# Editing a minibinder against the UPF0102 protein VR68_01980

An aspartate on a loop marks one end of the binding site on the bacterial UPF0102 protein VR68_01980, which was paired with a 90-residue minibinder. Every structure and binding outcome described here was computed, and none comes from experiment.

Target sequence: MYLTRERISLGRAGEEYAAKYLQKRGFRIVERNFRCKLGELDIVARDGPFLVFTEVRSMTGKAFGSPQESITDKKKKKLRQVAQFYAKFRNVGDTPMRFDVVAITADSGGNVIKLDHIVNAL

Starting binder: DALLRAVYYAIAEFAVELYQELKEQGDKEGMAMTSRILEKLRKAYRAGDARRMEKYFKQFLRLRKSRKLSSGKRAAPEVRRLLAEYFRRQ

Predicted structure:
């Protein structure tokens, strides 16, 4: 298992793990990996009446809180811009919306050792 | 109208916190009530009807009180402030 492959696979594996976690928590996955000129959205889901944009962050390591580091103000602004574009593009613009973060820490073998779900993180 | 949109999103933020607290307590009836109130709020917002939006915010407050919850401590004053500003400008 080479570092380059693990980094690429960890990102995708982290998103898949997050999606399954959300589904088990009663979310309905609407769309994954939405992309436009403004940026991208990792997971778009519904939690009851809310349209939820979930940013997935993952890392390898034994130390065990780092993935939940605050998102920069620049990234927050970009996420809001992409979400506004998404809402217009999918014609859901006045749906109540929120942003969540799912932060995943995995060991070097890819086993998830910690998951933090931060509701309404932006 | 930017101010009315700000009112809408402030009430929705209150509802996010309320819904999460109800979900943590397993209160499915409260979650369903929250969802129904939100849909009415959304319709009132589409109609530009700030008085009905205020009515539905008060319904959220009553639900919170009936369940003895404390959600939205920051969001509730902001909703009141924005509504007061909106009605002052009318």
């Amino acid at each position: 298992m080479y570092l380059t492959r693990e980094r690429i696979s960890l990102g995708r594996a982290g998103e898949e793990y997050a999606a399954k976690y959300l589904q088990k928590r009663g979310f309905r996955i609407v769309e994954r990996n939405f992309r436009c000129k403004l940026g991208e959205l990792d997971i778009v889901a519904r939690d009851g009446p809310f349209l939820v944009f979930t940013e997935v962050r993952s890392m390898t390591g034994k130390a065990f809180g780092s993935p939940q580091e605050s998102i920069t103000d620049k990234k927050k602004k970009k996420l809001r811009q992409v979400a506004q574009f998404y809402a217009k593009f999918r014609n859901v613009g006045d749906t109540p919306m929120r942003f969540d973060v799912v932060a995943i820490t995995a060991d070097s073998g890819g086993n998830v050792i910690k998951l933090d779900h931060i509701v309404n993180a932006l | 109208d930017a101010l009315l949109r700000a009112v809408y999103y402030a009430i929705a933020e209150f509802a996010v916190e309320l819904y999460q607290e109800l979900k943590e307590q397993g209160d499915k009836e409260g979650m369903a009530m929250t969802s129904r109130i939100l849909e009415k709020l959304r319709k009132a917002y589409r109609a530009g009807d700030a008085r009905r939006m205020e009515k539905y915010f008060k319904q959220f407050l009553r639900l919170r009180k009936s369940r003895k919850l404390s959600s939205g401590k920051r969001a509730a004053p902001e909703v009141r402030r924005l509504l007061a500003e909106y009605f002052r400008r009318q």

The target's loop aspartate, Asp94, met Tyr8 from the binder's helix 1 and Arg42, Tyr45 and Arg46 from helix 2. Further along, the binder's Val16, Tyr19, Ser35 and Leu38 covered a nonpolar patch around the target's Pro49 and Phe50. Each variant was made from the best design so far and compared with it.

## Helix 1 and the surface around Phe50

Y9F and Q20I, both in helix 1, were together predicted to be beneficial. The binder's Tyr9 had lacked a lasting contact, whereas Phe9 rested against the target's Asp94. Ile20 kept the glutamine's contact with the target's Val119, a natural partner for a nonpolar side chain, and added Asn120. The binder's Arg5 also gained a hydrogen bond to the target's Gly93 backbone. Both edits were carried forward.

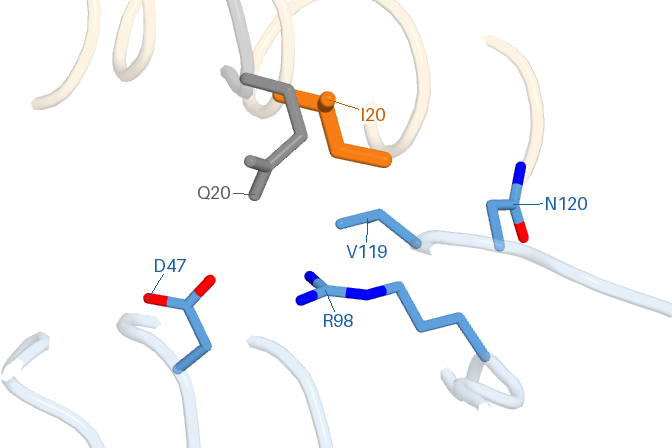
Q20I near the target's Asp47, Arg98, Val119 and Asn120, with the old side chain gray, the new one orange and target residues blue. Here and below, any dashes link polar atoms that lie close in one sampled model; some don't hold up in repeat predictions, and the text doesn't count them.

With Y19R in helix 1, computed binding fell steeply. The tyrosine had lain across the target's Asp47, Pro49 and Phe50, but the arginine variant could not be placed reliably. A flexible, charged chain probably covered this patch poorly, despite the nearby aspartate.

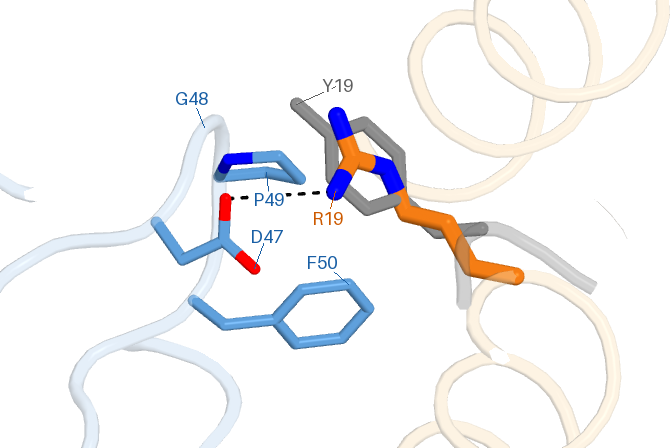
Y19R with the target's Asp47, Gly48, Pro49 and Phe50.

V16K, also in helix 1, ranked better. Lysine retained valine's contacts with the target's Phe50 and Arg98 and added hydrogen bonds to Asn120 and the Met97 backbone, so its greater reach may have helped. The binder's Tyr19 gained a hydrogen bond to the target's Asp47, while Glu13 lost its bond to Asn120. This became the best design so far.

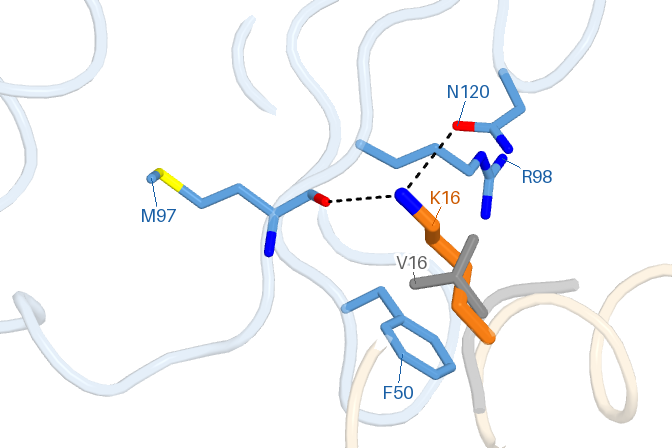
V16K with the target's Phe50, Met97, Arg98 and Asn120.

E13D was predicted to be neutral and was not kept. This helix 1 glutamate now only grazed the target's Asn120, so shortening it sacrificed little, although the binder's Lys16 also lost its backbone hydrogen bond.

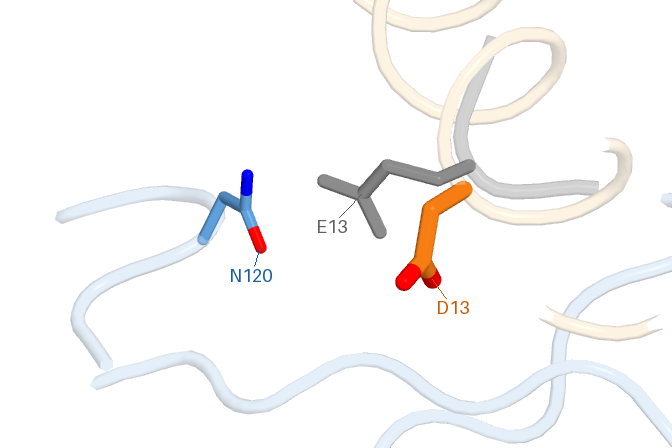
E13D beside the target's Asn120.

## From the Asp94 loop to Asp47

The helix 1 pair F9L and A15M ranked worse. Leu9 lost the ring's contact with the target's Asp94, while Met15 pressed against Phe50, which alanine had only brushed. The hydrogen bonds from the binder's Arg5 and Tyr19 disappeared. Either edit could have been responsible.

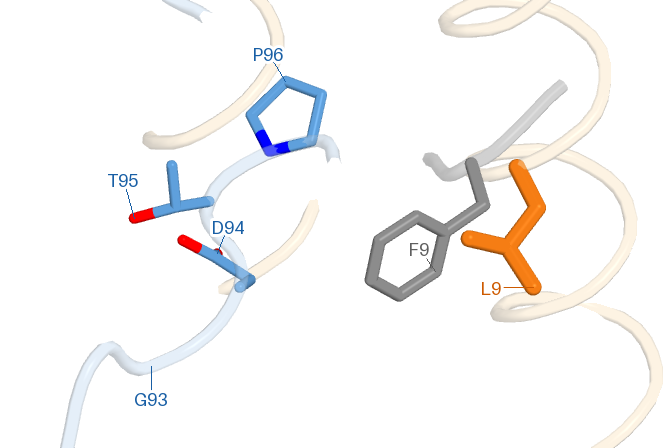
F9L beside the target's loop from Gly93 to Pro96.

K23R in helix 1, with Y45H in helix 2, left computed binding about level. Arginine preserved lysine's salt bridge to the target's Asp47 and hydrogen bond to the Arg25 backbone, though it brought like charges close at Arg25. His45 gave up only a faint contact with the target's Asp94. Neither edit was retained.

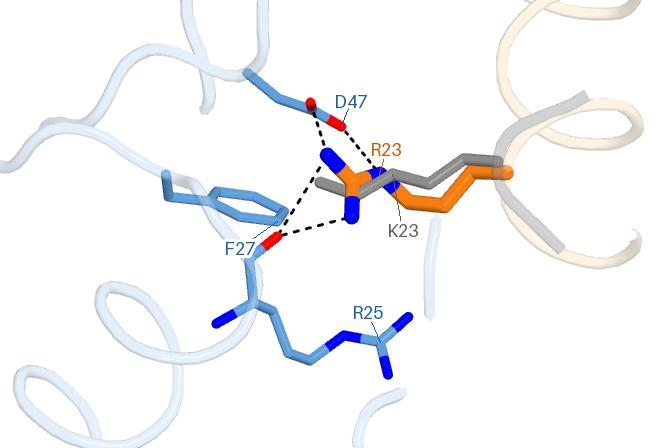
K23R with the target's Arg25, Phe27 and Asp47.

R42N in helix 2 was predicted to be strongly deleterious. In the best design so far, Arg42 only skimmed the target's Asp94, Thr95 and Pro96. Asparagine hydrogen-bonded to the target's Met97 backbone, but the binder shifted and lost hydrogen bonds from Arg5, Tyr8 and Tyr19. Arginine's light contacts alone did not explain so large an effect.

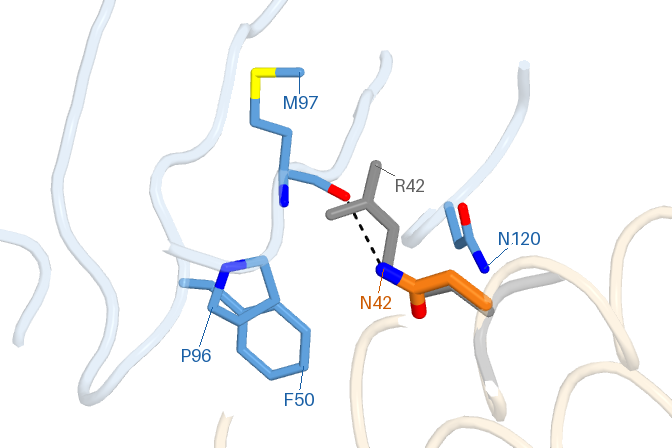
R42N near the target's Phe50, Pro96, Met97 and Asn120, with the old binder laid onto the new pose.

Computed binding went down with F9M and I20W in helix 1. Met9 lost contact with the target's Asp94. Tryptophan kept Val119 but exchanged the target's Arg98 and Asn120 for Phe27 and His117, and the binder's Lys16 lost its hold on Asn120. The bulky ring may have disturbed this corner, though its effect was not isolated.

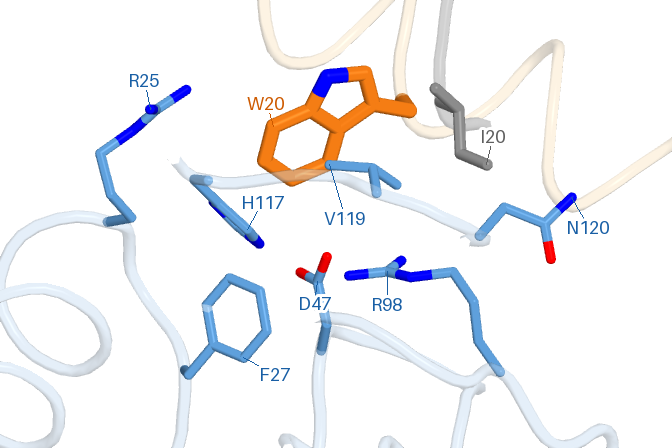
I20W among target residues including Phe27, Arg98, His117, Val119 and Asn120.

F9Y, restoring the original helix 1 residue, ranked about the same and was not kept. Tyrosine traded phenylalanine's contact with the target's Asp94 for a hydrogen bond to the Gly93 backbone, which the binder's Arg5 lost. This suggested that Q20I had supplied much of the first variant's gain.

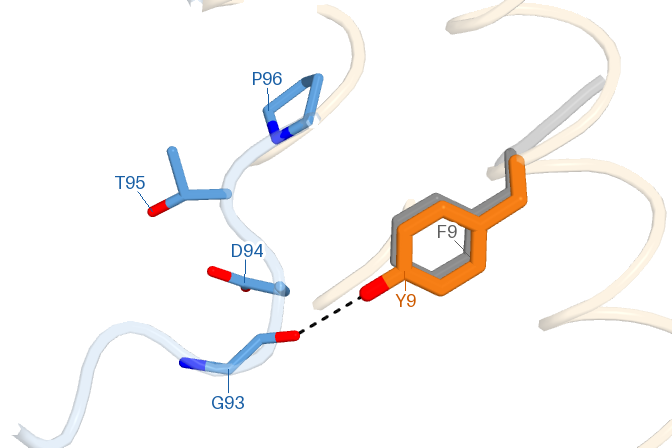
F9Y with the target's Gly93, Asp94, Thr95 and Pro96.

## Both helices along Pro96 and Pro49

A12T in helix 1 and R46Q in helix 2 together ranked far worse. The binder's Ala12 had sat against the target's Pro96, and Arg46 had formed a salt bridge with Asp94. Both contacts vanished as the binder moved, leaving Thr12 without a regular partner and Gln46 just brushing the target's Ile118.

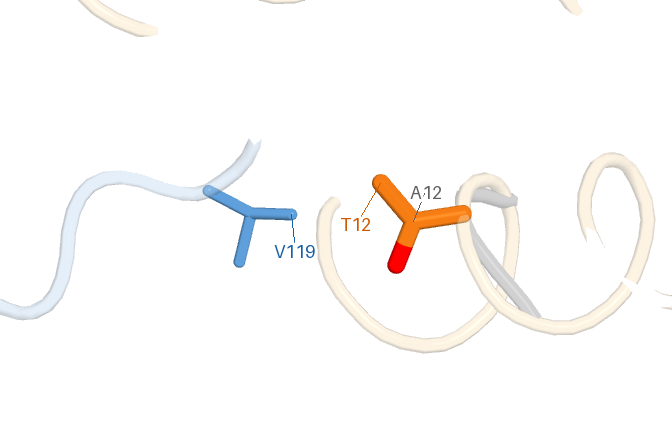
A12T near the target's Val119, with the old binder laid onto the new pose.

Y8L and K23Y, both in helix 1, were predicted to be highly deleterious. Tyr8 had touched the target's Asp94 and hydrogen-bonded to its backbone, while Lys23 had engaged Asp47 and Arg25. The edits removed a hydroxyl at one end of the interface and a charge at the other, and no trustworthy arrangement emerged. Their effects could not be separated.

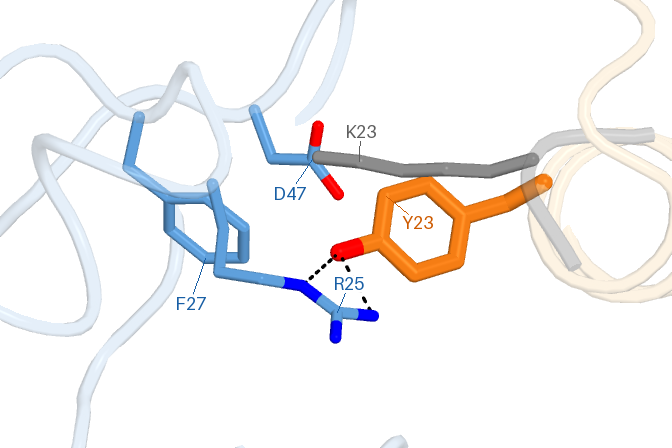
K23Y with the target's Arg25, Phe27 and Asp47.

Y45R in helix 2, with S70K in a binder loop, made little difference to the ranking. Arg45, like the tyrosine, only grazed the target's Asp94, and position 70 stayed unengaged. The added charges formed no salt bridge to the target and were not kept.

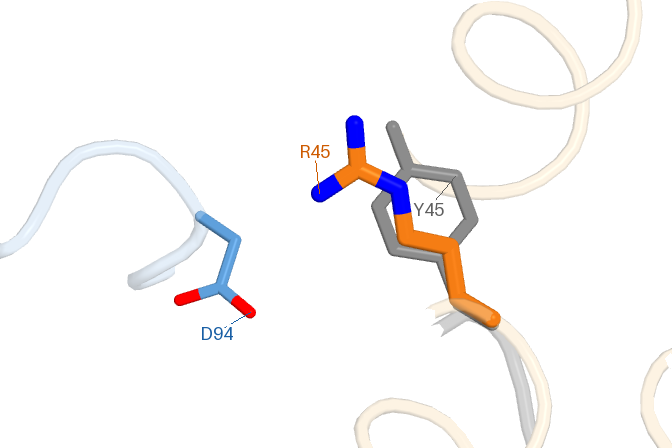
Y45R beside the target's Asp94.

Y19K in helix 1 sent computed binding sharply down. As with arginine, the model found no dependable placement for the binder. Tyrosine offered a flat ring to the target's Pro49 and Phe50 and a hydrogen bond to Asp47, a combination that positive charge apparently could not replace.

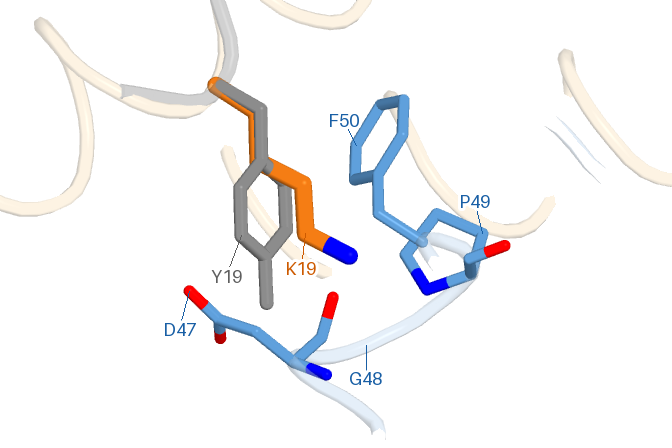
Y19K with the target's Asp47, Gly48, Pro49 and Phe50, the variant laid onto the earlier design's pose.

L38I in helix 2 was predicted to be neutral. Isoleucine lost leucine's contact with the target's Pro96 but still covered Pro49 and Phe50, suggesting that either nonpolar shape suited the patch. Leucine stayed.

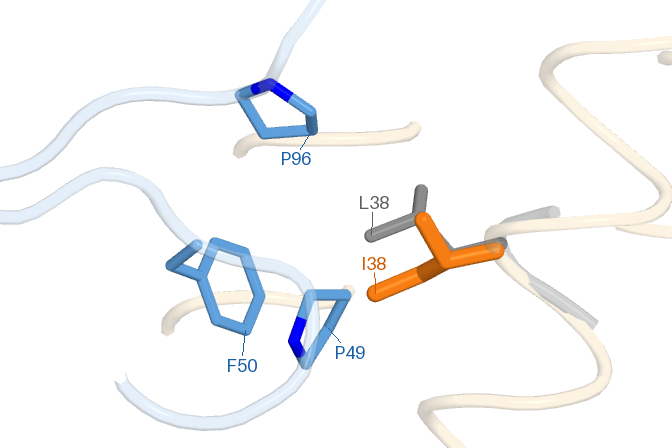
L38I with the target's Pro49, Phe50 and Pro96.

The helix 1 edits F9H and K16M ranked level with the best design so far and were set aside. His9 lost contact with the target's Asp94. Met16 lacked lysine's hydrogen bonds but lay along the target's Phe50, Pro96, Met97 and Arg98. Length may therefore have mattered more than charge at position 16, though the second edit left this uncertain.

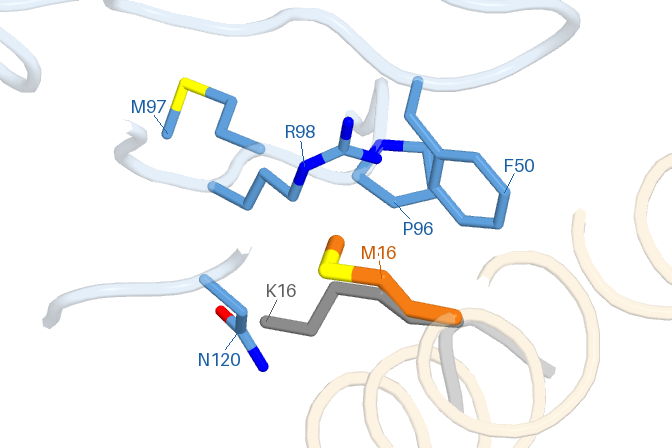
K16M with the target's Phe50, Pro96, Met97, Arg98 and Asn120.

## Helix 2 at Asp94 and Pro49

F9V in helix 1, with R46Y in helix 2, ranked much worse. Val9 no longer reached the target's Asp94, and Tyr46 replaced the salt bridge to that residue with ring contact and a backbone hydrogen bond. The binder's Arg5 and Tyr19 lost their hydrogen bonds too. Neither edit could be singled out.

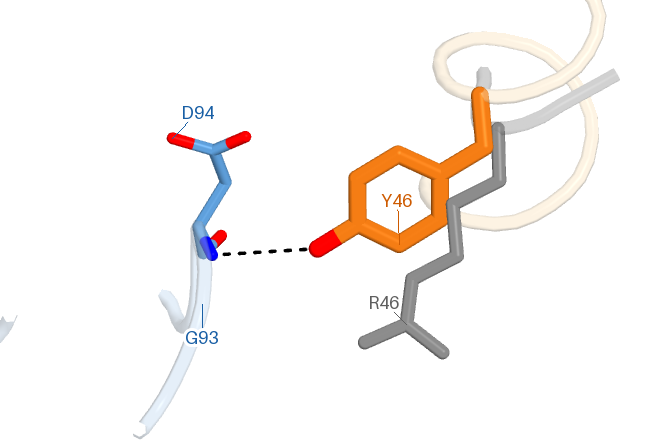
R46Y with the target's Gly93 and Asp94.

R46Q alone left computed binding essentially unchanged and was not adopted. The helix 2 glutamine made only slight contact with the target's Asp94, but the binder's Arg5 took over the salt bridge, plausibly compensating. The earlier drop with A12T and R46Q thus pointed to the larger, branched threonine, alone or in combination.

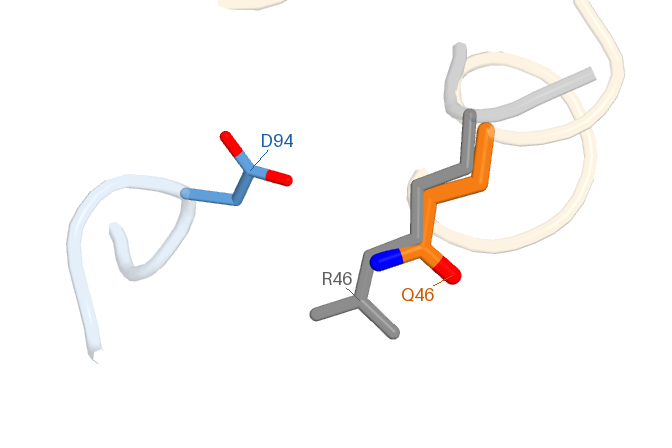
R46Q beside the target's Asp94.

S35A in helix 2 was predicted to be neutral and was not kept. Alanine met the target's Pro49 as serine had, so the hydroxyl appeared dispensable.

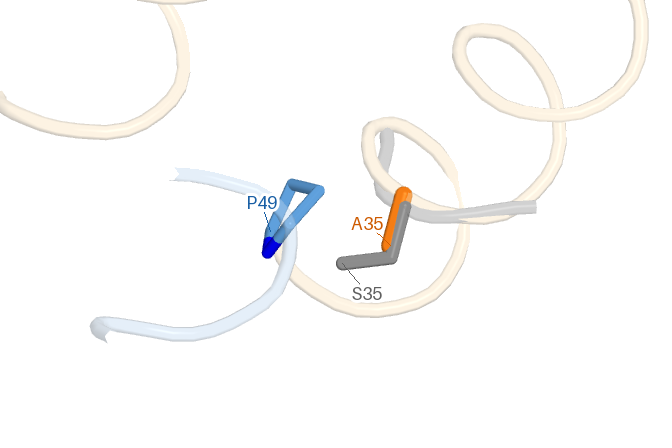
S35A beside the target's Pro49.

## What the target wants from a binder

The best design overall carried Y9F, V16K and Q20I. It ranked far better than the start, and its interface was predicted with confidence.

Final binder: DALLRAVYFAIAEFAKELYIELKEQGDKEGMAMTSRILEKLRKAYRAGDARRMEKYFKQFLRLRKSRKLSSGKRAAPEVRRLLAEYFRRQ

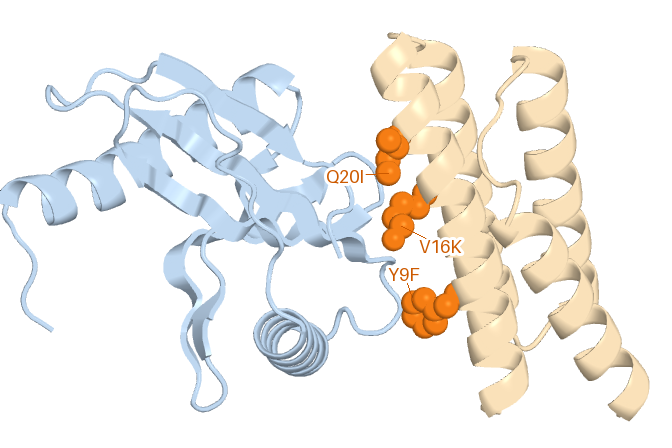
The final complex, with the target pale blue, the binder pale orange and side chains that differ from the start as orange spheres.

At the core, the predictions favored the binder's Tyr19 across the target's Asp47, Pro49 and Phe50, supported by leucine or isoleucine at 38 and a small residue at 35. They favored a long side chain at 16, lysine or perhaps methionine, along the target's Phe50 and Arg98, and isoleucine at 20 against Val119.

At the target's Asp94 loop, they favored keeping the binder's Tyr8 and Arg42, an aromatic residue at 9, a small Ala12 against Pro96, and an arginine, at 46 or 5, to pair with the aspartate. At the other end, lysine or arginine at 23 suited the target's Asp47. The evidence for positions 8, 12 and 23 came only from paired edits.

The clearest things to avoid were a positively charged residue at 19 and asparagine at 42. Threonine at 12, methionine at 15, tryptophan at 20 and tyrosine at 46 were also suspect, although each appeared only alongside another edit.